# Reading a nanobody interface on Mis18-alpha

The nanobody in this tutorial covers a mixed surface on the Mis18 domain of Mis18-alpha from Otolemur garnettii. Strands, short helices and loops place hydrophobic side chains beside polar and charged ones.

Target sequence: PLVFLCSGCRRPLGDSLSWVTNQEDTNCILLRSVSCNVSVDKEQKLSKREKENGCILETLYCAGCSLNLGYVYRCTPRDLDSKRDLFCLSVEAIESYIL

Starting nanobody: QVQLVESGGGLVQPGGSLRLSCVASGFTSSTYILLEYGWFRQAPGKEREGLSRISVGRSGRTSYSDSVKGRFTISRDNAKNTVYLQMNSLKPEDTAVYYCARRVYDLEDYTEYYYWGQGTQVTVSS

Predicted structure:
Amino acid sequence: PLVFLCSGCRRPLGDSLSWVTNQEDTNCILLRSVSCNVSVDKEQKLSKREKENGCILETLYCAGCSLNLGYVYRCTPRDLDSKRDLFCLSVEAIESYIL
Amino acid sequence: QVQLVESGGGLVQPGGSLRLSCVASGFTSSTYILLEYGWFRQAPGKEREGLSRISVGRSGRTSYSDSVKGRFTISRDNAKNTVYLQMNSLKPEDTAVYYCARRVYDLEDYTEYYYWGQGTQVTVSS
Repeated sequence: PLVFLCSGCRRPLGDSLSWVTNQEDTNCILLRSVSCNVSVDKEQKLSKREKENGCILETLYCAGCSLNLGYVYRCTPRDLDSKRDLFCLSVEAIESYIL
Repeated sequence: QVQLVESGGGLVQPGGSLRLSCVASGFTSSTYILLEYGWFRQAPGKEREGLSRISVGRSGRTSYSDSVKGRFTISRDNAKNTVYLQMNSLKPEDTAVYYCARRVYDLEDYTEYYYWGQGTQVTVSS
């Protein structure tokens, strides 16, 4: 299994046991859950991506260093319900280590 | 299929410099994650030797073997899917075939893999 660390401050953000899939077009990984080191900005934003028309997002930040980590899907159209409440972590915002 | 192609090798005098490039193509990441980039070399009659590594994340953490530390610099351009090795103060002992590598982890089966390039020859002689 992998542990995902914040690339800014190396706090643990999650692990591969909660991994769902990779999202190639946004260069991110989707996880079912994250650690308490991931903070959520409750200001909701509409996804600007055409494939995600109708998705509402909340931004993720590292609690330790405020690095932008990606976003979480809060509201999704019916055809994208599988993404609801999944955490999208940018690959560039994390470092991965094998345990 | 993932394919890694090295370039920039050649013949150079002692004390000279070369810059190697490694371009990747055909890479998909739907089920695996890239862990790090690396450069290796293999001289005739010797085992393949690790020279340098750089992490994928924004921090760009690097490490170098003692044999090249201070002389070689690894860098990358993720947008171009390219990794570089700047080699300065070259010595005859640096003569070898140089390989780039990508270390990946398959998230479905928990298996670590390495992908290797075909290699580029570097020859340092007076």

Numbering runs sequentially along each chain, not by an antibody scheme. Every structure and outcome here is computed, and none is measured.

At the start, the binder's CDR1 loop hydrogen-bonds to target Asn22 and Glu24, CDR2 meets target Glu92 and Glu95, and CDR3 lies against target Pro1, Leu2, Trp19 and Ile98. Each trial mutates the parent sequence, meaning the best nanobody so far.

## Trial 1

What does Tyr32His + Arg61Ile do? Predicted binding is essentially unchanged, so the parent sequence stays.

Binder His32 keeps the backbone hydrogen bond to target Asn22. Binder Ile61 gives up a salt bridge with target Glu95 but also removes a positive charge beside target Arg10, and the two effects may cancel.

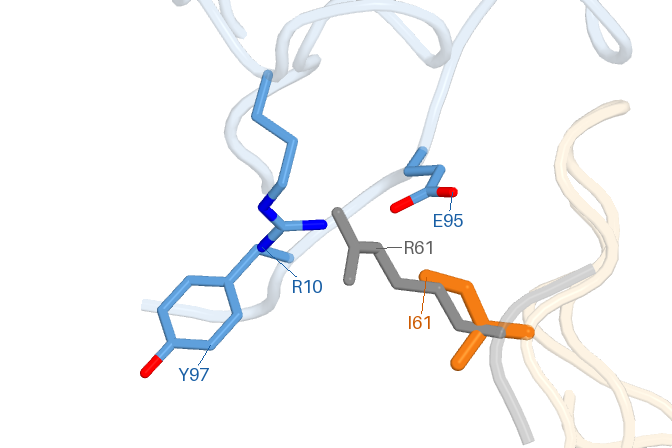
Arg61Ile near target Arg10, Glu95 and Tyr97, with the old side chain gray, the new one orange and target residues blue. Only one of the repeated predictions is pictured each time, with dashes for its possible hydrogen bonds; the text counts only contacts that most of the models share.

## Trial 2

How does Leu35Ile + Tyr105Phe fare? The pair is predicted to be neutral and is not kept.

Binder Ile35 still touches target Leu2 but leaves Ile98, while binder Phe105 holds both and loses target Pro1. New hydrogen bonds from CDR2 to target Ser7 and Glu95 may compensate.

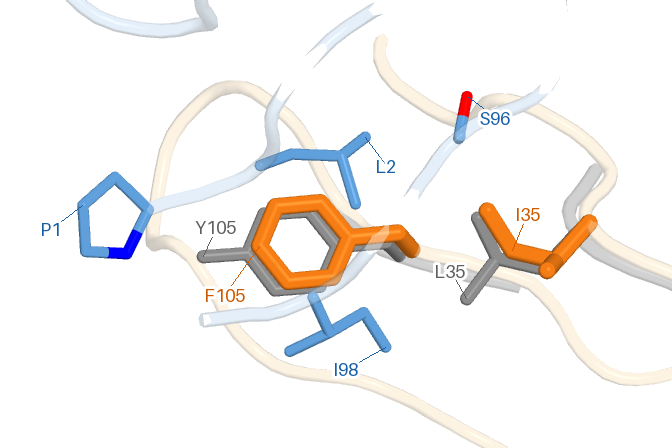
Leu35Ile + Tyr105Phe beside target Pro1, Leu2, Ser96 and Ile98.

## Trial 3

What about Ser30Gly + Tyr105Phe? The predicted effect is negligible, and the parent sequence stands.

Binder Gly30 retains the main-chain pairing with target Asn22, which needs no side chain, though the bond to target Glu24 goes. Binder Phe105 again covers target Leu2 and Ile98, suggesting that the tyrosine hydroxyl is dispensable.

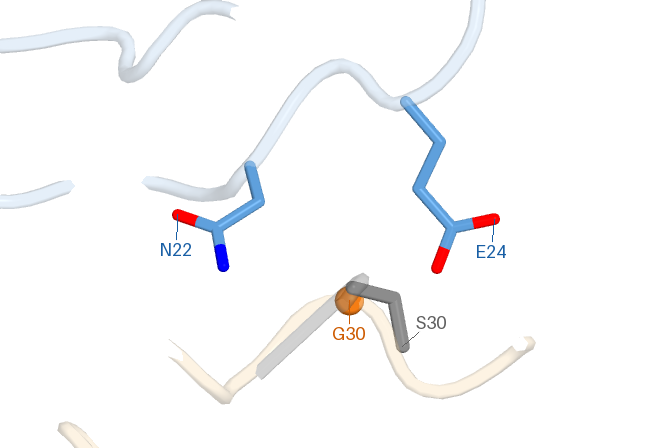
Ser30Gly with target Asn22 and Glu24.

## Trial 4

What follows from Ile33Leu + Gly57Ser? The pair is predicted to stabilize the complex and enters the parent sequence.

Binder Ile33 only skims a hydrophobic patch, whereas leucine, branching farther from the backbone, rests against target Val91. Binder Ser57 supplies a hydroxyl that glycine lacks and hydrogen-bonds to target Glu95. Either mutation, or both, could account for the gain.

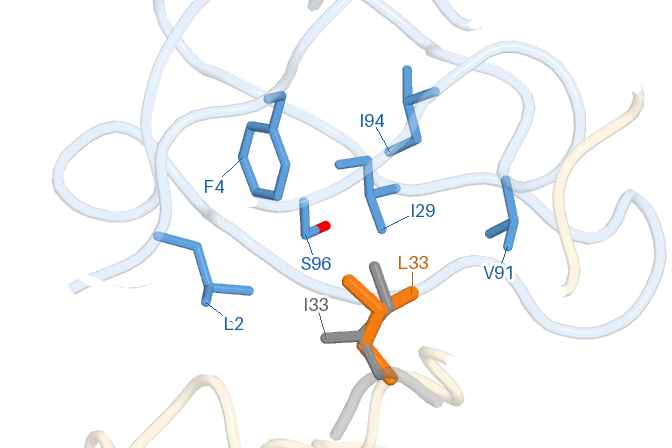
Ile33Leu among target Leu2, Phe4, Ile29, Val91 and Ile94.

## Trial 5

How does the complex respond to Arg58Tyr + Tyr105Leu? Predicted binding is reduced, and both mutations are dropped.

Binder Tyr58 keeps the backbone bond with target Glu92 and adds contact with Leu67 and Ala93. However, binder Leu105 loses target Pro1 and Ile98, and binder Ser59 and Arg61 lose their hydrogen bond and salt bridge to target Glu95. These losses plausibly outweigh the additions.

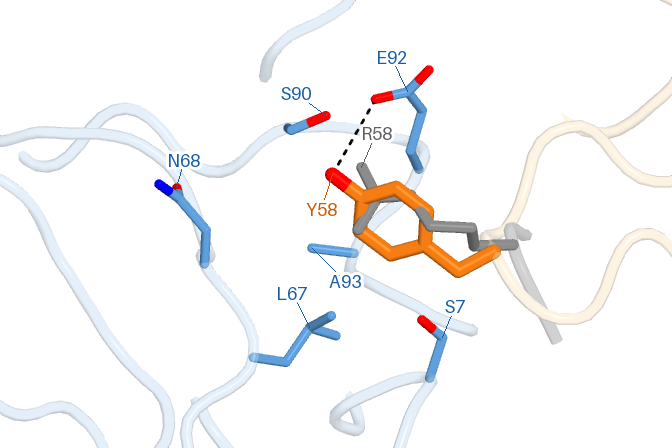
Arg58Tyr near target Leu67, Glu92 and Ala93.

## Trial 6

Where does Leu33Ile + Ser55Asn lead? The variant is expected to bind about as well as the parent sequence, which stays.

Binder Ile33 loses target Val91, and binder Ser57 loses its hydrogen bond. Meanwhile, binder Asn55 and Arg61 settle against target Glu95, perhaps making up the difference.

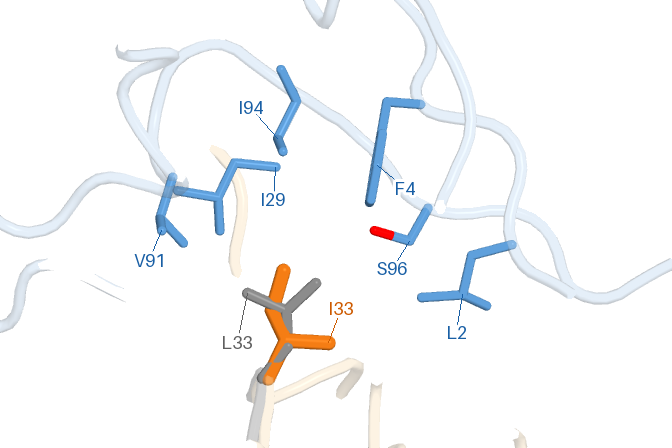
Leu33Ile among target Leu2, Phe4, Ile29, Val91 and Ile94.

## Trial 7

What happens with Leu33Val + Ser57Gly + Ser59Thr + Tyr105Phe? This is expected to be a far weaker binder and is discarded.

The binder's shorter Val33 touches target Leu2 instead of Val91. Binder Gly57 loses the hydrogen bond to target Glu95, although Thr59 preserves its own, and binder Phe105 lets go of target Pro1. Simultaneous losses across the loops may compound, but no single mutation can be blamed.

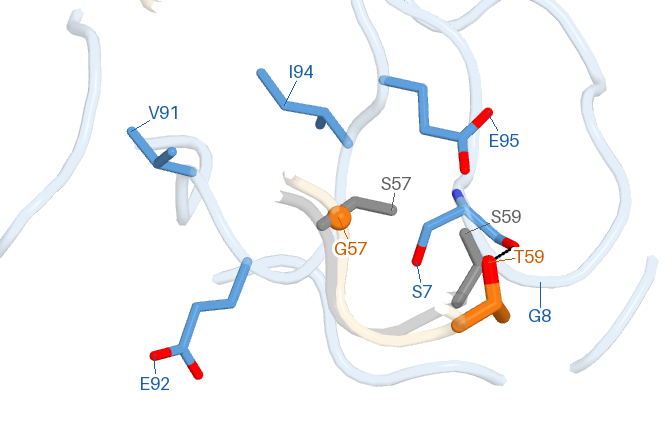
Ser57Gly + Ser59Thr near target Ser7, Glu92 and Glu95.

## Trial 8

How does Thr31Ser + Ser57Gly + Asp109Ser + Tyr110Gly compare? It is predicted to be neutral, so nothing carries forward.

Binder Ser31 stays against target Trp19, and binder position 109 makes no lasting contact either way. Binder Gly57 releases target Glu95, and binder Gly110 releases target Leu17. This suggests that Ser57Gly alone does not explain trial 7.

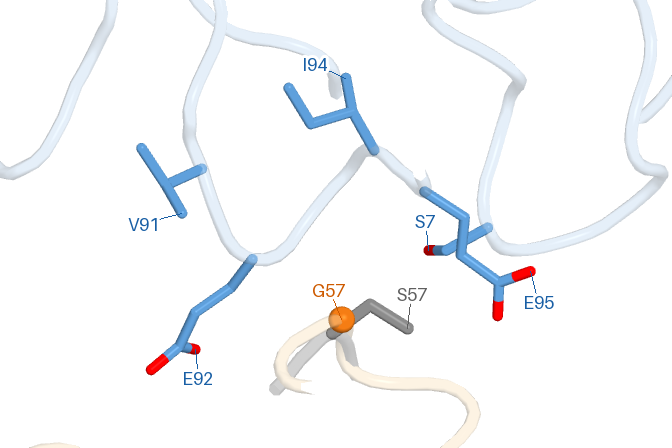
Ser57Gly with target Val91, Glu92, Ile94 and Glu95.

## Trial 9

What is the effect of Ser30Gly + Thr31Ser + Glu108Arg? Predicted binding is slightly improved, making this the parent sequence.

Binder Gly30 keeps the backbone bond to target Asn22, and binder Ser31 and Arg108 lie against target Trp19 as their predecessors do. Arginine can pair favorably with an aromatic ring, and binder Leu107 now reaches target Phe4. Either might contribute to the small gain.

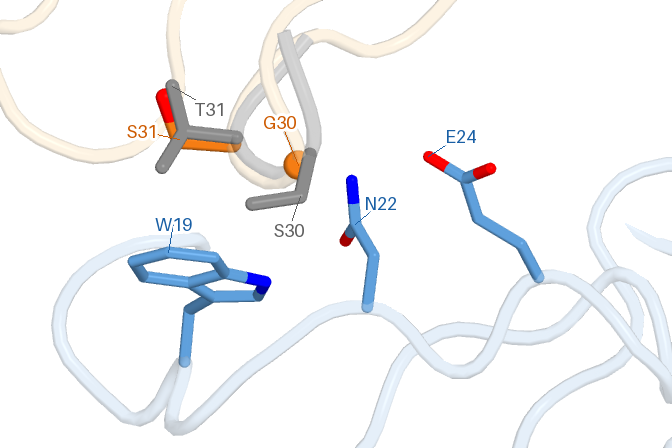
Ser30Gly + Thr31Ser beside target Trp19, Asn22 and Glu24.

## Trial 10

What comes of Tyr32Glu + Glu36Asp + Ser55Asn + Val56Ala? The set is predicted to be beneficial and joins the parent sequence.

Binder Asn55 fits against target Glu95, which the shorter serine only grazes. Binder Glu32 maintains the backbone bond to target Asn22, while binder Asp36 and Ala56 have no lasting target partner. Since Ser55Asn also appears in the neutral trial 6, the contacts do not fully explain this gain.

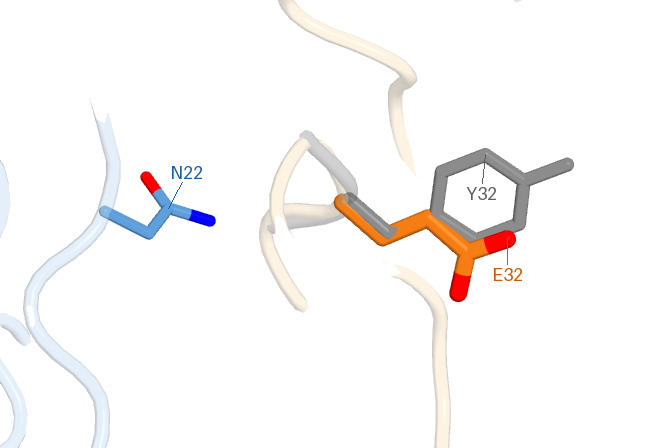
Tyr32Glu next to target Asn22.

## Trial 11

What changes with Tyr105Trp + Tyr110Glu + Glu112Leu? Predicted binding stays level, and the mutations are left behind.

Binder Trp105 spans target Pro1, Leu2 and Ile98 just as tyrosine does, and binder Leu112 takes over glutamate's contact with Ile98. Binder Glu110 gains contact with target Pro1 and a hydrogen bond to Ser16, without evident benefit.

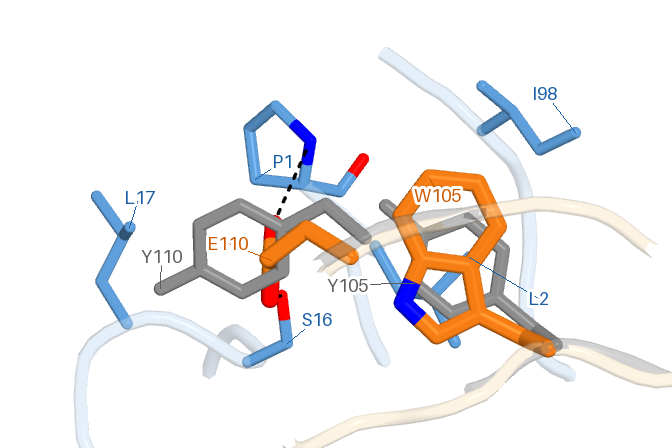
Tyr105Trp + Tyr110Glu with target Pro1, Leu2, Ser16, Leu17 and Ile98.

## Trial 12

How does Gly30Ser + Glu32Gly + Asn55Gly turn out? It is predicted to destabilize the complex greatly and is rejected.

Binder positions 30 and 32 lose their backbone bonds to target Asn22, and binder Gly55 loses target Glu95. CDR1 also leaves target Trp19 and Val91, touching Glu24 instead. Serine at 30 supports the Asn22 bond in earlier designs, so flexibility from the new glycines is a likelier cause.

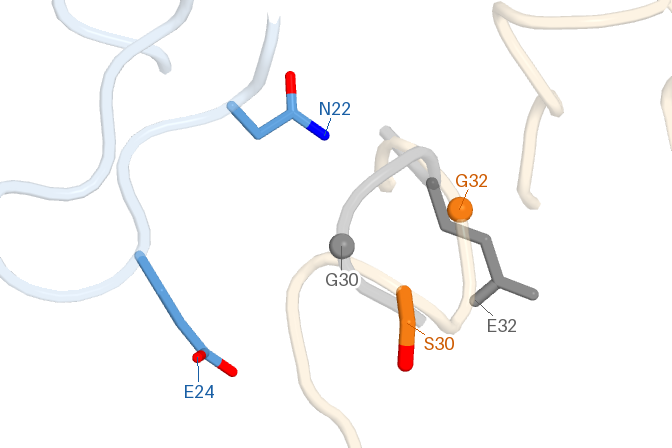
Gly30Ser + Glu32Gly near target Asn22 and Glu24.

## Trial 13

What does Val104Thr + Asp109Gly bring? The predicted effect is neutral, leaving the parent sequence in place.

Neither binder position engages the target steadily before or after, which probably explains the tolerance.

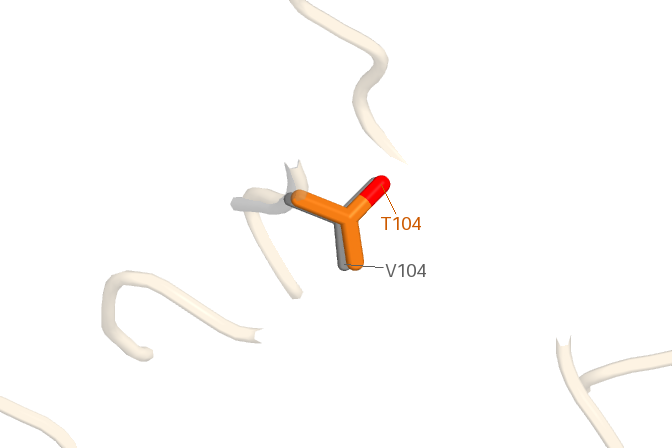
Val104Thr, with no target residue close enough to draw.

## Trial 14

And Tyr110Gly + Thr111Glu? Predicted binding is about the same, so the pair is not adopted.

In this parent sequence, Tyr110 merely brushes target Ser16 and Leu17, so removing its ring appears to cost little. Binder position 111 remains out of steady contact.

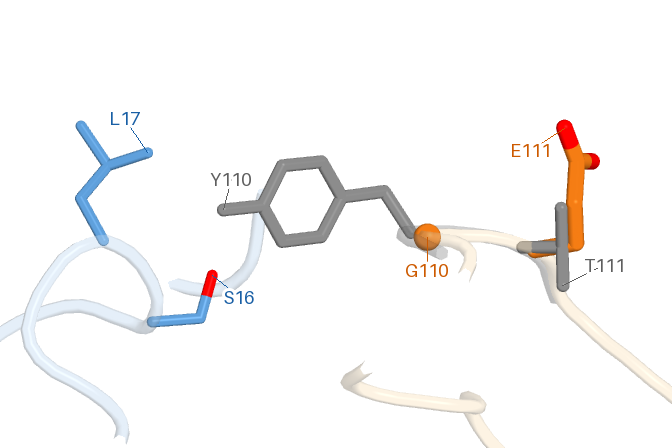
Tyr110Gly + Thr111Glu near target Ser16 and Leu17.

## Trial 15

What results from Leu33Asn + Ser57Phe? The predicted effect is negative, and the parent sequence is retained.

The nanobody sits differently on the target. Binder Asn33 trades target Val91 for hydrogen bonds to Ser90 and the Thr26 backbone, while binder Phe57 meets target Asn22, Glu24, Asn27 and Val91. A polar group at a hydrophobic patch, or a large ring replacing a small residue, may disfavor the earlier arrangement.

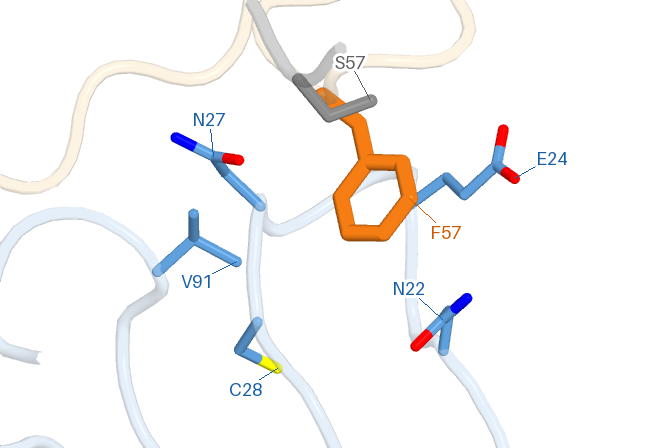
Ser57Phe with target Asn22, Glu24, Asn27 and Val91, the old binder overlaid on the new pose.

## What this target wants

The best design combines the mutations of trials 4, 9 and 10. It is expected to be a far stronger binder than the starting nanobody, and its interface is modelled with confidence.

Final nanobody: QVQLVESGGGLVQPGGSLRLSCVASGFTSGSELLLDYGWFRQAPGKEREGLSRINASRSGRTSYSDSVKGRFTISRDNAKNTVYLQMNSLKPEDTAVYYCARRVYDLRDYTEYYYWGQGTQVTVSS

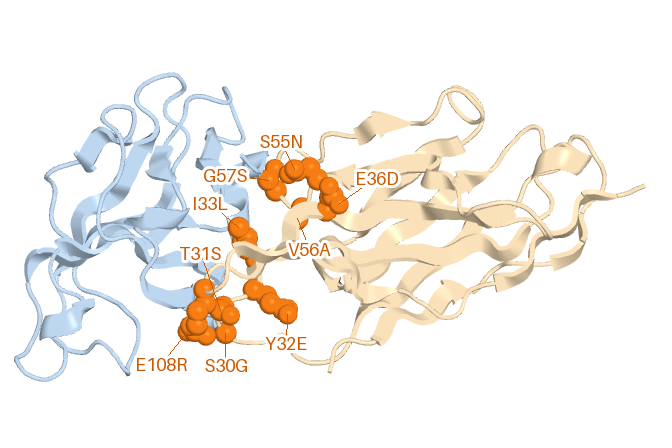
The final complex, with the target pale blue, the binder pale orange and side chains that differ from the start as orange spheres.

In CDR1, the predictions favor backbone bonds from binder positions 30 and 32 to target Asn22, serine or threonine at 31 against target Trp19, and leucine at 33 against target Val91. In CDR2, they favor polar partners around target Glu95, namely binder Asn55, Ser59 and Arg61, with a small residue at 57 and the backbone of 58 paired with target Glu92. In CDR3, they favor an aromatic ring at 105 over target Leu2 and Ile98, with binder Leu107 and Arg108 against target Trp19. Binder positions 104 and 109 to 111 tolerate the substitutions tried.

The cautions are inferred from combined mutations. The predictions disfavor binders with glycine at both 32 and 55, valine or asparagine at 33, a bulky ring at 57, or tyrosine at 58 together with leucine at 105.